User: The target is a DUF2490 domain-containing protein from Planctomycetia: MGRIPALFWLLISFILMPWANRACAQAVDDAGLWNAMLTQGNFEAFGLEDTKLKWWFDGHLRYLDDAGGFNQSIVRPGIGWTLNERSTVWAGYGWIRTSALSGLEFDEHRIWQQWTWSKNLEDWKLGLRSRFEQRFVETGDDLGLRFRQFFRATHKLPSVPKMTLVGWNEIFYNLNHTDWGAQGGFNQNRVFAGLGYKPSPECHWRVEIGYLNQVIEIPSGRDRSHHILSLNFFRSP
The starting design is a 68-residue minibinder: SDEDEYLKAAAKLGLSPEDAEYFLFLVRMASKYPEARALAEEVVKNASEESLEKLEDYIETVIIGIQD

Computed backbone of the complex, before any changes:
């Protein structure tokens, strides 16, 4: 009971990051519910032994407007290539359907390139993800270019082996202005703190639940701060 | 062009140069959506905080939606 690992202090730091985000401008608050499925694997089941080739899929159903309004669905497949024991590079496609709070619905098609890195340190797992995106949004003609940087830390509790403390942060930066609303420069910040559960070491799935704060820069200074219950399902063969 | 009418509305609203630039951006985005275009026309007509807020709210819901 009295053990408070370094992950606790890391998670406290992640929780305090929304405070830093709020110091930028007056914020408009909203509440949301985000549901995600994330999975990746290799091709050994298809007879490709020791291949460096990997597959990626993530899908999302997102609600906003105090959680009563469907906001967004995402289907994002990809293929990866293992560089070494810690790093993989990826390329993929994304289809995003958005139902704006105004009721306007539109599609986005996305091409993305990504580098992932992870390292295990006893009960810690650290992860980095750098992603570059080419965004084609139905409501305009301009190609959007965006960079996003993700950092994640998790800690298994020796006294509670099925559970993990989870924290992450992701920063988004637009590289250009677009006629559909992207503004060059800092775009948004996300901070997550929560718990993960895996029934056994042999199980191929795990879930995470937690609080996610999303702060979106609006040029007028009326930034948005979204308070999200984040439900995440992960599967790895 | 039509930009002059919007600049007059911005001046009547007392917008700073930075806020006026953002307003012109909102108007440019609004031209792509019939409902938003009508809201932008109301800002020109009324030059009121209420009319500007309605336009901002509409366009910003679109901006929020593109954040994935």
């Amino acid at each position: 009971m009295g053990r408070i690992p370094a992950l606790f202090w890391l998670l406290i730091s992640f929780i305090l990051m929304p405070w830093a985000n709020r110091a930028c401008a007056q914020a408009v608050d909203d509440a949301g519910l985000w549901n995600a499925m994330l999975t990746q694997g290799n091709f050994e089941a298809f007879g490709l032994e020791d291949t460096k080739l990997k597959w990626w899929f993530d899908g999302h159903l997102r609600y906003l407007d105090d959680a009563g309004g469907f906001n967004q669905s995402i289907v994002r497949p990809g293929i990866g290539w293992t560089l070494n024991e810690r790093s993989t590079v990826w390329a993929g496609y994304g289809w995003i359907r958005t139902s704006a709070l105004s009721g306007l619905e539109f599609d986005e098609h996305r091409i993305w390139q990504q580098w992932t890195w992870s390292k295990n340190l006893e009960d810690w797992k650290l992860g980095l993800r750098s992603r570059f995106e080419q965004r084609f949004v139905e409501t305009g003609d301009d190609l959007g270019l965006r960079f996003r940087q993700f950092f994640r830390a998790t800690h298994k509790l020796p006294s509670v082996p099925k559970m993990t403390l989870v924290g992450w942060n992701e920063i988004f930066y637009n590289l250009n202005h677009t006629d559909w609303g992207a503004q060059g420069g800092f775009n948004q910040n996300r901070v997550f703190a929560g718990l993960g559960y895996k029934p056994s070491p042999e199980c191929h799935w795990r879930v995470e639940i937690g609080y996610l704060n999303q702060v979106i820069e609006i040029p007028s200074g009326r930034d948005r701060s979204h308070h999200i219950l984040s439900l995440n399902f992960f599967r790895s063969p | 062009s039509d930009e002059d009418e919007y600049l007059k509305a911005a001046a009547k609203l007392g917008l700073s140069p930075e806020d006026a630039e953002y307003f012109l951006f909102l108007v440019r985005m609004a031209s792509k959506y019939p409902e938003a275009r009508a809201l932008a026309e109301e800002v020109v007509k009324n030059a009121s905080e209420e009319s500007l807020e309605k336009l901002e709210d509409y366009i910003e819901t679109v901006i929020i939606g593109i954040q994935d």
Where do they meet?

Advisor: Every structure and change in binding here is computed, not measured. The binder's helix 4 lies across the target's strands, with I66 against target F106 and W180, and the terminal D68 among target arginines. Helix 2 meets the target loops around D179 and P219. Each round edits the parent, the best design so far.

User: How would K32S, E56F and Y58E change the interaction?

Advisor: They are predicted to weaken it, so the parent stays. The edits remove K32's salt bridge to target D179, E56's to target R222, and the ring resting on target S102. Any of these could matter, and the variant has no reliable pose.

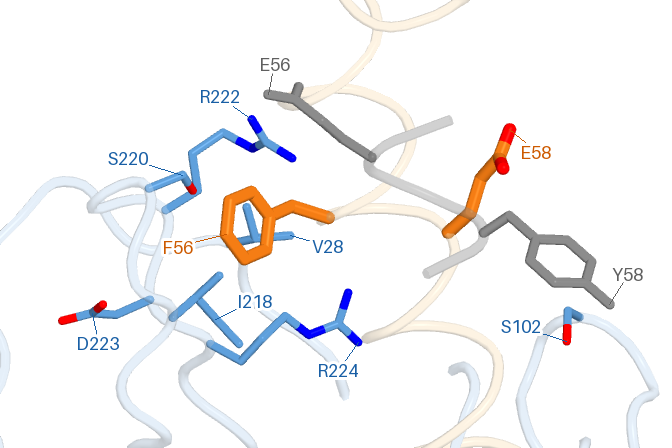
E56F and Y58E overlaid on the parent's pose near target S102 and R222, with old side chains gray, new ones orange and target residues blue. Only one of the repeated predictions is pictured each time, with dashes for its possible hydrogen bonds; some don't hold up in repeat predictions, and the text doesn't count them.

User: Is binding diminished in the Y22L, K32N, T61Q variant?

Advisor: No, predicted binding is about the same, and the parent stays. L22 only grazes target P219, where tyrosine rests against P219 and S220. N32 replaces the salt bridge to target D179 with hydrogen bonds, while Q61 touches target S102 without threonine's hydrogen bond. Gains elsewhere, including E60 pairing with target R224, may offset the losses.

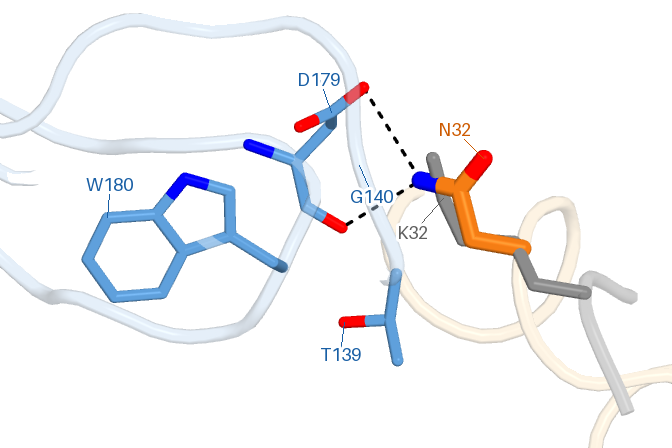
K32N beside target T139, D179 and W180.

User: Do F25Y and V62Q compromise recognition?

Advisor: Yes, predicted recognition suffers, and both are dropped. In the parent, F25 lies against target Q183 and V62 against target F106. Added polarity may suit these packing positions poorly, but the variant's placement is uncertain.

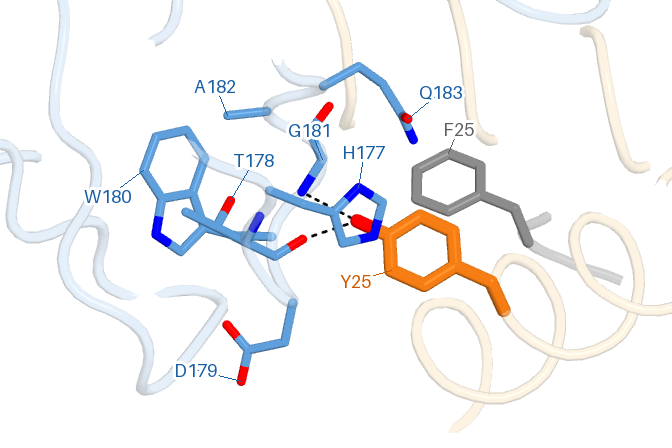
F25Y near target G181, A182 and Q183.

User: Does the E56D, Q67W, D68I variant retain less affinity than the parent?

Advisor: Yes, it is expected to retain less and is set aside. It shortens the acid facing target R222, replaces the amide bonded to target N187 with a bulky ring, and removes the side-chain charge engaging the arginine cluster. Without a dependable pose, the cause stays open.

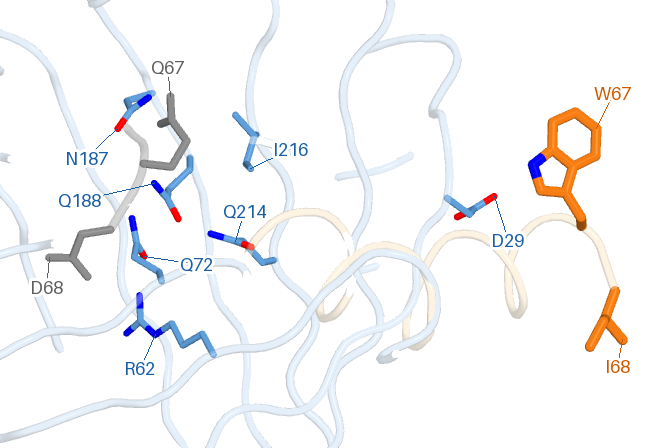
D68I and Q67W overlaid on the parent's pose near target R62, N187 and I216.

User: With F25A, would the binder hold on more firmly?

Advisor: No, less firmly in the prediction, so F25 stays. Alanine removes the ring lying against target Q183. No clear pose emerges, but this lone edit suggests that the ring's bulk supports the interface or the binder's fold.

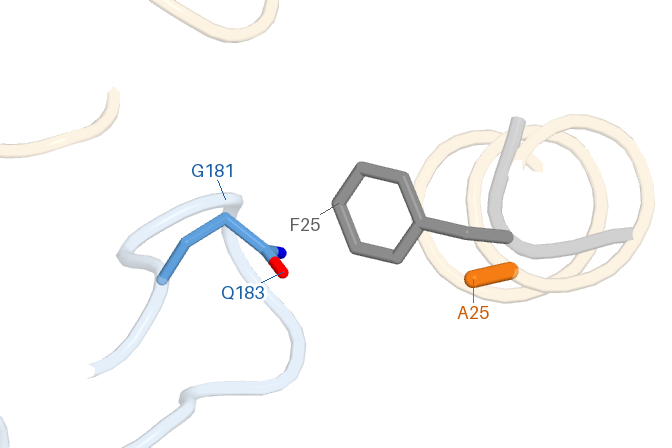
F25A overlaid on the parent's pose beside target G181 and Q183.

User: How would E56W and Q67N change the interaction?

Advisor: They likely wouldn't change it, by prediction, so neither is kept. W56 trades the salt bridge with target R222 for packing against R222 and S220. N67 still bonds to target N187 and touches I216, but loses the backbone hydrogen bonds to target R146 and Q188. The new packing may compensate.

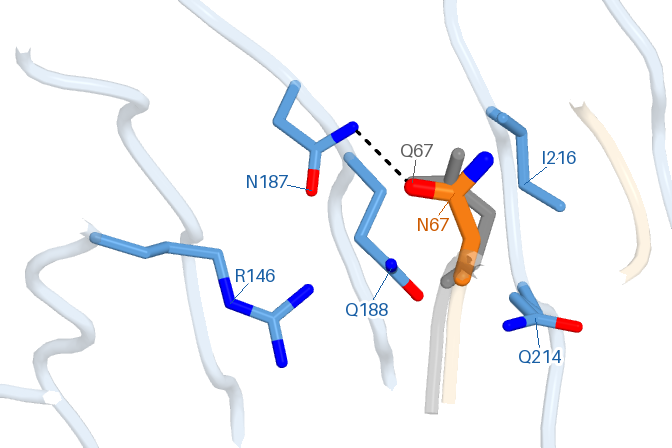
Q67N among target R146, N187, Q188 and I216.

User: Is binding diminished with F25I, E56R and I64Y?

Advisor: Yes, modelled binding is diminished, and the parent stands. The edits remove the ring at target Q183, reverse the charge facing target R222 and enlarge the residue against target R224. The variant cannot be placed reliably, and no single edit can be blamed.

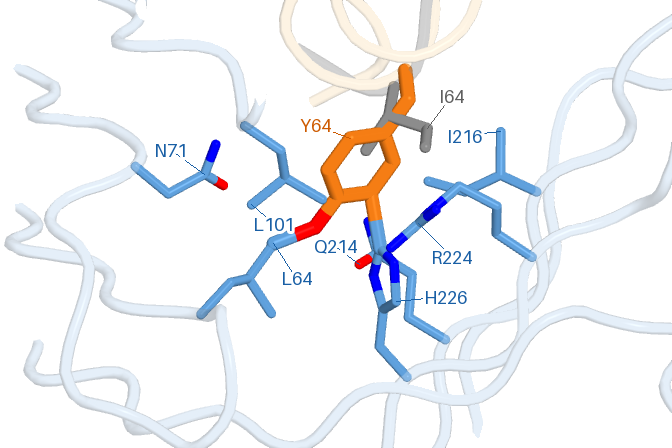
I64Y near target I216, R224 and H226.

User: Do R28Q, E56Q and E60M compromise recognition?

Advisor: Yes, recognition is predicted to be compromised, so all are dropped. Binder R28 has no steady target contact, but E56 and E60 both pair with target R222. Neutralizing them together may be costly, though there is no trustworthy pose to check.

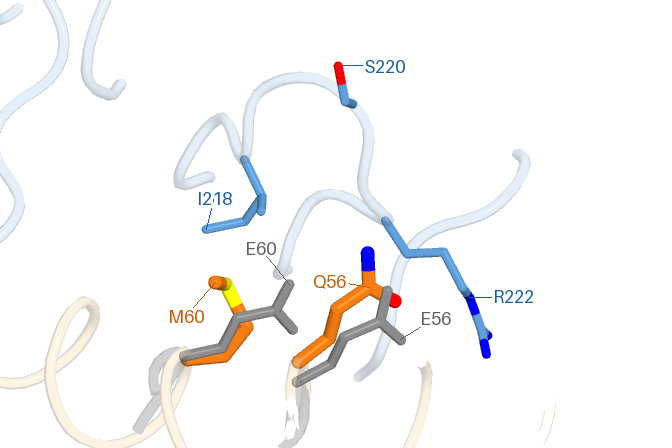
E60M and E56Q beside target I218, S220 and R222.

User: Does the D68Q variant retain less affinity?

Advisor: No, it is predicted to hold more and becomes the parent. D68 forms salt bridges with target R62, R76, R110 and R190. Q68 instead hydrogen-bonds to target N71 and Q214, and through its backbone to target R146. Burying a charge means stripping away its water, so a longer, neutral side chain may fit here at less cost.

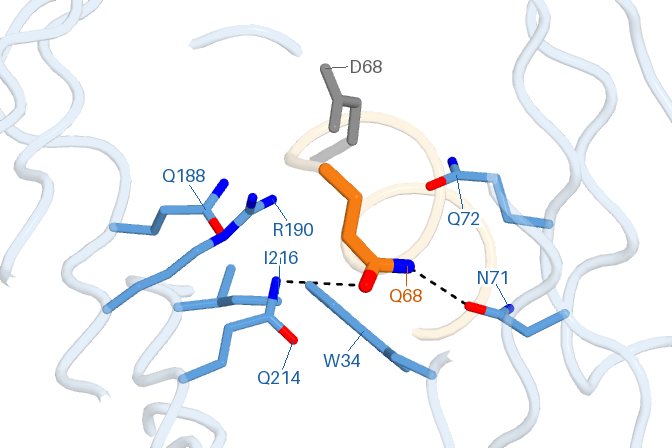
D68Q among target N71, Q72, R190 and Q214.

User: Would Y22N, E60Y and Q67E give a firmer hold?

Advisor: No, the computed hold is looser, and the parent stays. They alter Y22's surface against target P219 and E60's against target I218, and charge a side chain bonded to target N174 and N187. Glutamate cannot donate hydrogen bonds as glutamine does, which may matter, but the new contacts are unresolved.

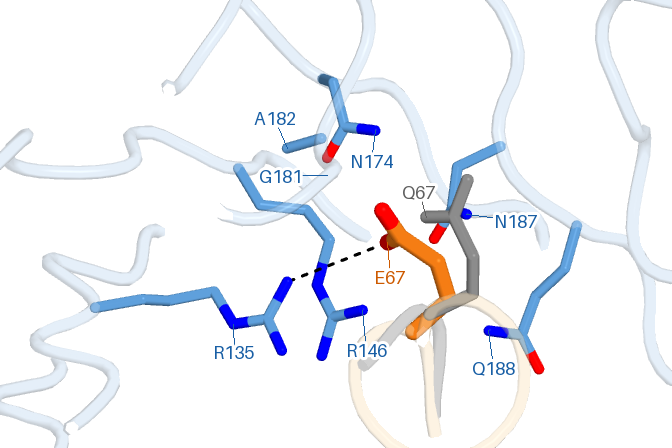
Q67E near target R146, N174 and N187.

User: How would G65A change the interaction?

Advisor: It would strengthen it, according to the prediction, and is carried forward. A65 keeps the backbone hydrogen bond to target Q72 and adds a methyl against target F106. Binder Y33, I63 and I64 gain packing, although T61 loses its contacts with target L101 and S102. Alanine plausibly both fills a small gap and steadies helix 4.

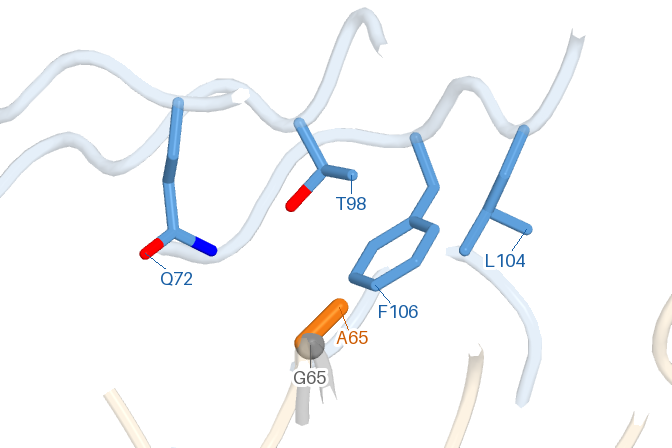
G65A beside target Q72, T98, L104 and F106.

User: Is binding diminished in the E42A variant?

Advisor: No, predicted binding is about level, and the edit is not kept. Position 42 is on the binder's helix 3, where neither residue steadily touches the target, which probably explains the indifference.

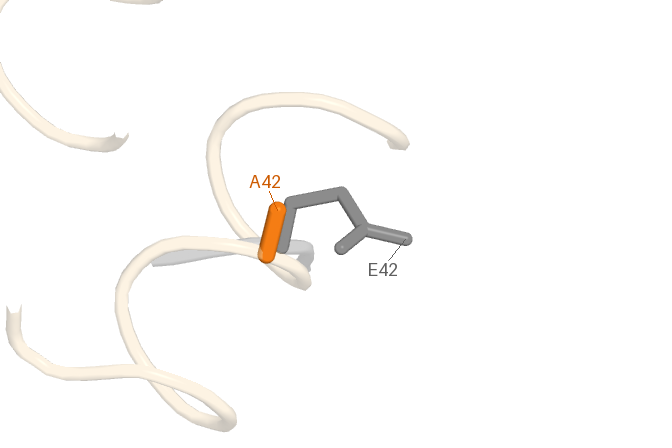
E42A, with no target residue close enough to be drawn.

User: Does Y58F compromise recognition?

Advisor: Yes, severely in the prediction, so Y58 stays. In this parent it lies against target L104, and the edit removes only its hydroxyl. That contact does not explain so large a loss, and the variant has no credible pose.

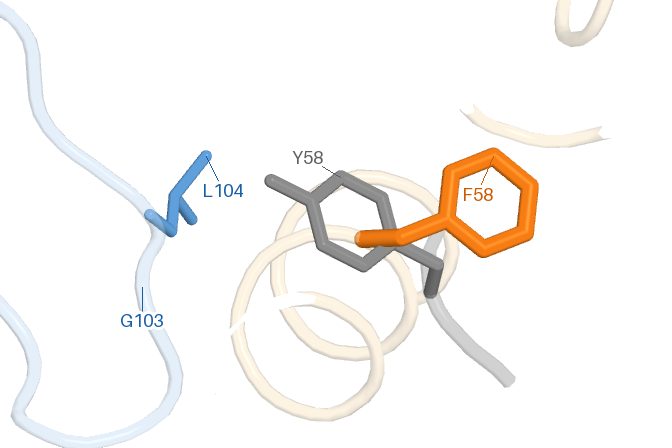
Y58F overlaid on the parent's pose beside target G103 and L104.

User: Does the I64V, Q67I variant retain less affinity?

Advisor: Yes, far less by prediction, and it is discarded. V64 still touches target R224 but loses I216 and H226. I67 keeps the backbone bonds to target R146 and Q188 but no longer hydrogen-bonds to N187. A greasy side chain in that polar spot may be the problem, though this round cannot separate the edits.

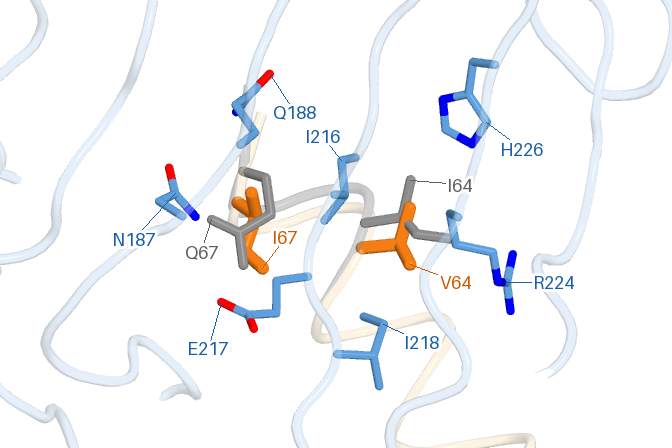
Q67I and I64V near target N187, Q188, I216 and R224.

User: With K32R and I66V, would the binder hold on more firmly?

Advisor: No, it is expected to hold about as firmly, so the parent stays. R32 keeps the salt bridge to target D179 and adds one to D141. V66 preserves isoleucine's contacts with target F106, W180, G181 and R135. Binder Q68 loses contact with target W34 and its bond to R190, perhaps cancelling any gain.

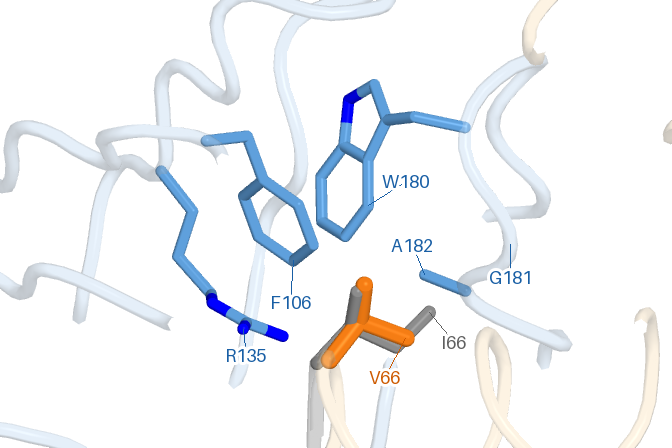
I66V among target F106, R135, W180 and G181.

User: How would K32H and I64V change the interaction?

Advisor: They are predicted to strengthen it, and both join the parent. H32 gives up the salt bridge to target D179 but still rests against it, while touching target T139 and hydrogen-bonding to its backbone. V64 retains target I216 and R224, losing H226. Neither edit earns sole credit, but valine's presence here casts more suspicion on Q67I in the earlier pair.

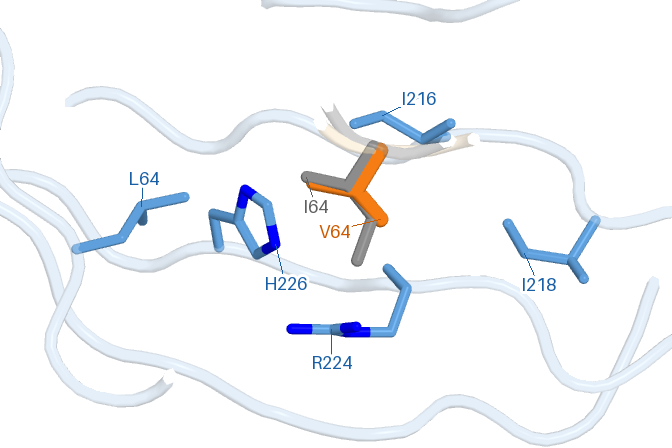
I64V beside target I216, R224 and H226.

User: Is binding diminished with E35K, E56R and Q67S?

Advisor: No, predicted binding is enhanced, and all three are kept. The smaller S67 preserves the hydrogen bond to target N187, the backbone bonds to R146 and Q188, and the contact with I216. K35, on helix 3, only brushes target S102, much as glutamate does. R56 lies against target R222, which E56 hardly reaches in this parent, despite their like charges. These contacts do not clearly explain the gain.

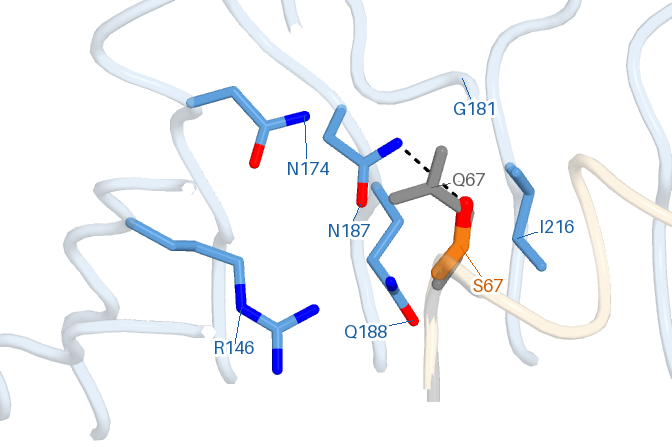
Q67S among target R146, N187, Q188 and I216.

User: Which design is best overall?

Advisor: The one carrying K32H, E35K, E56R, I64V, G65A, Q67S and D68Q, predicted to bind far better than the start, with a confidently modelled interface: SDEDEYLKAAAKLGLSPEDAEYFLFLVRMASHYPKARALAEEVVKNASEESLEKLRDYIETVIVAISQ

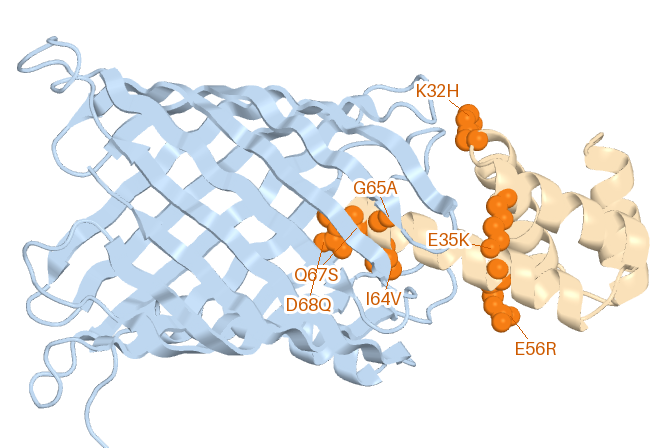
The final complex, with the target pale blue, the binder pale orange and side chains that differ from the start as orange spheres.

User: What does this target want from a binder?

Advisor: The predictions favor a helix 4 that ends in compact nonpolar residues followed by neutral polar ones. Binder V64 meets target I216 and R224, A65 meets F106, and isoleucine or valine at 66 meets F106 and W180. Position 67 seems to want a hydrogen-bonding partner for target N187, and 68 does better as glutamine than aspartate, despite the nearby arginines. Only G65A and D68Q show gains in isolation.

Elsewhere, they favor keeping binder F25 against target Q183 and, especially, tyrosine at 58. The best design also has E60 paired with target R222 and H32 bonded to target T139, though neither position is tested alone. The predictions argue against F25A and Y58F and, less certainly because the edits come in groups, against bulky, greasy or acidic residues at 67, a polar residue at 62, and losing the acid at 60.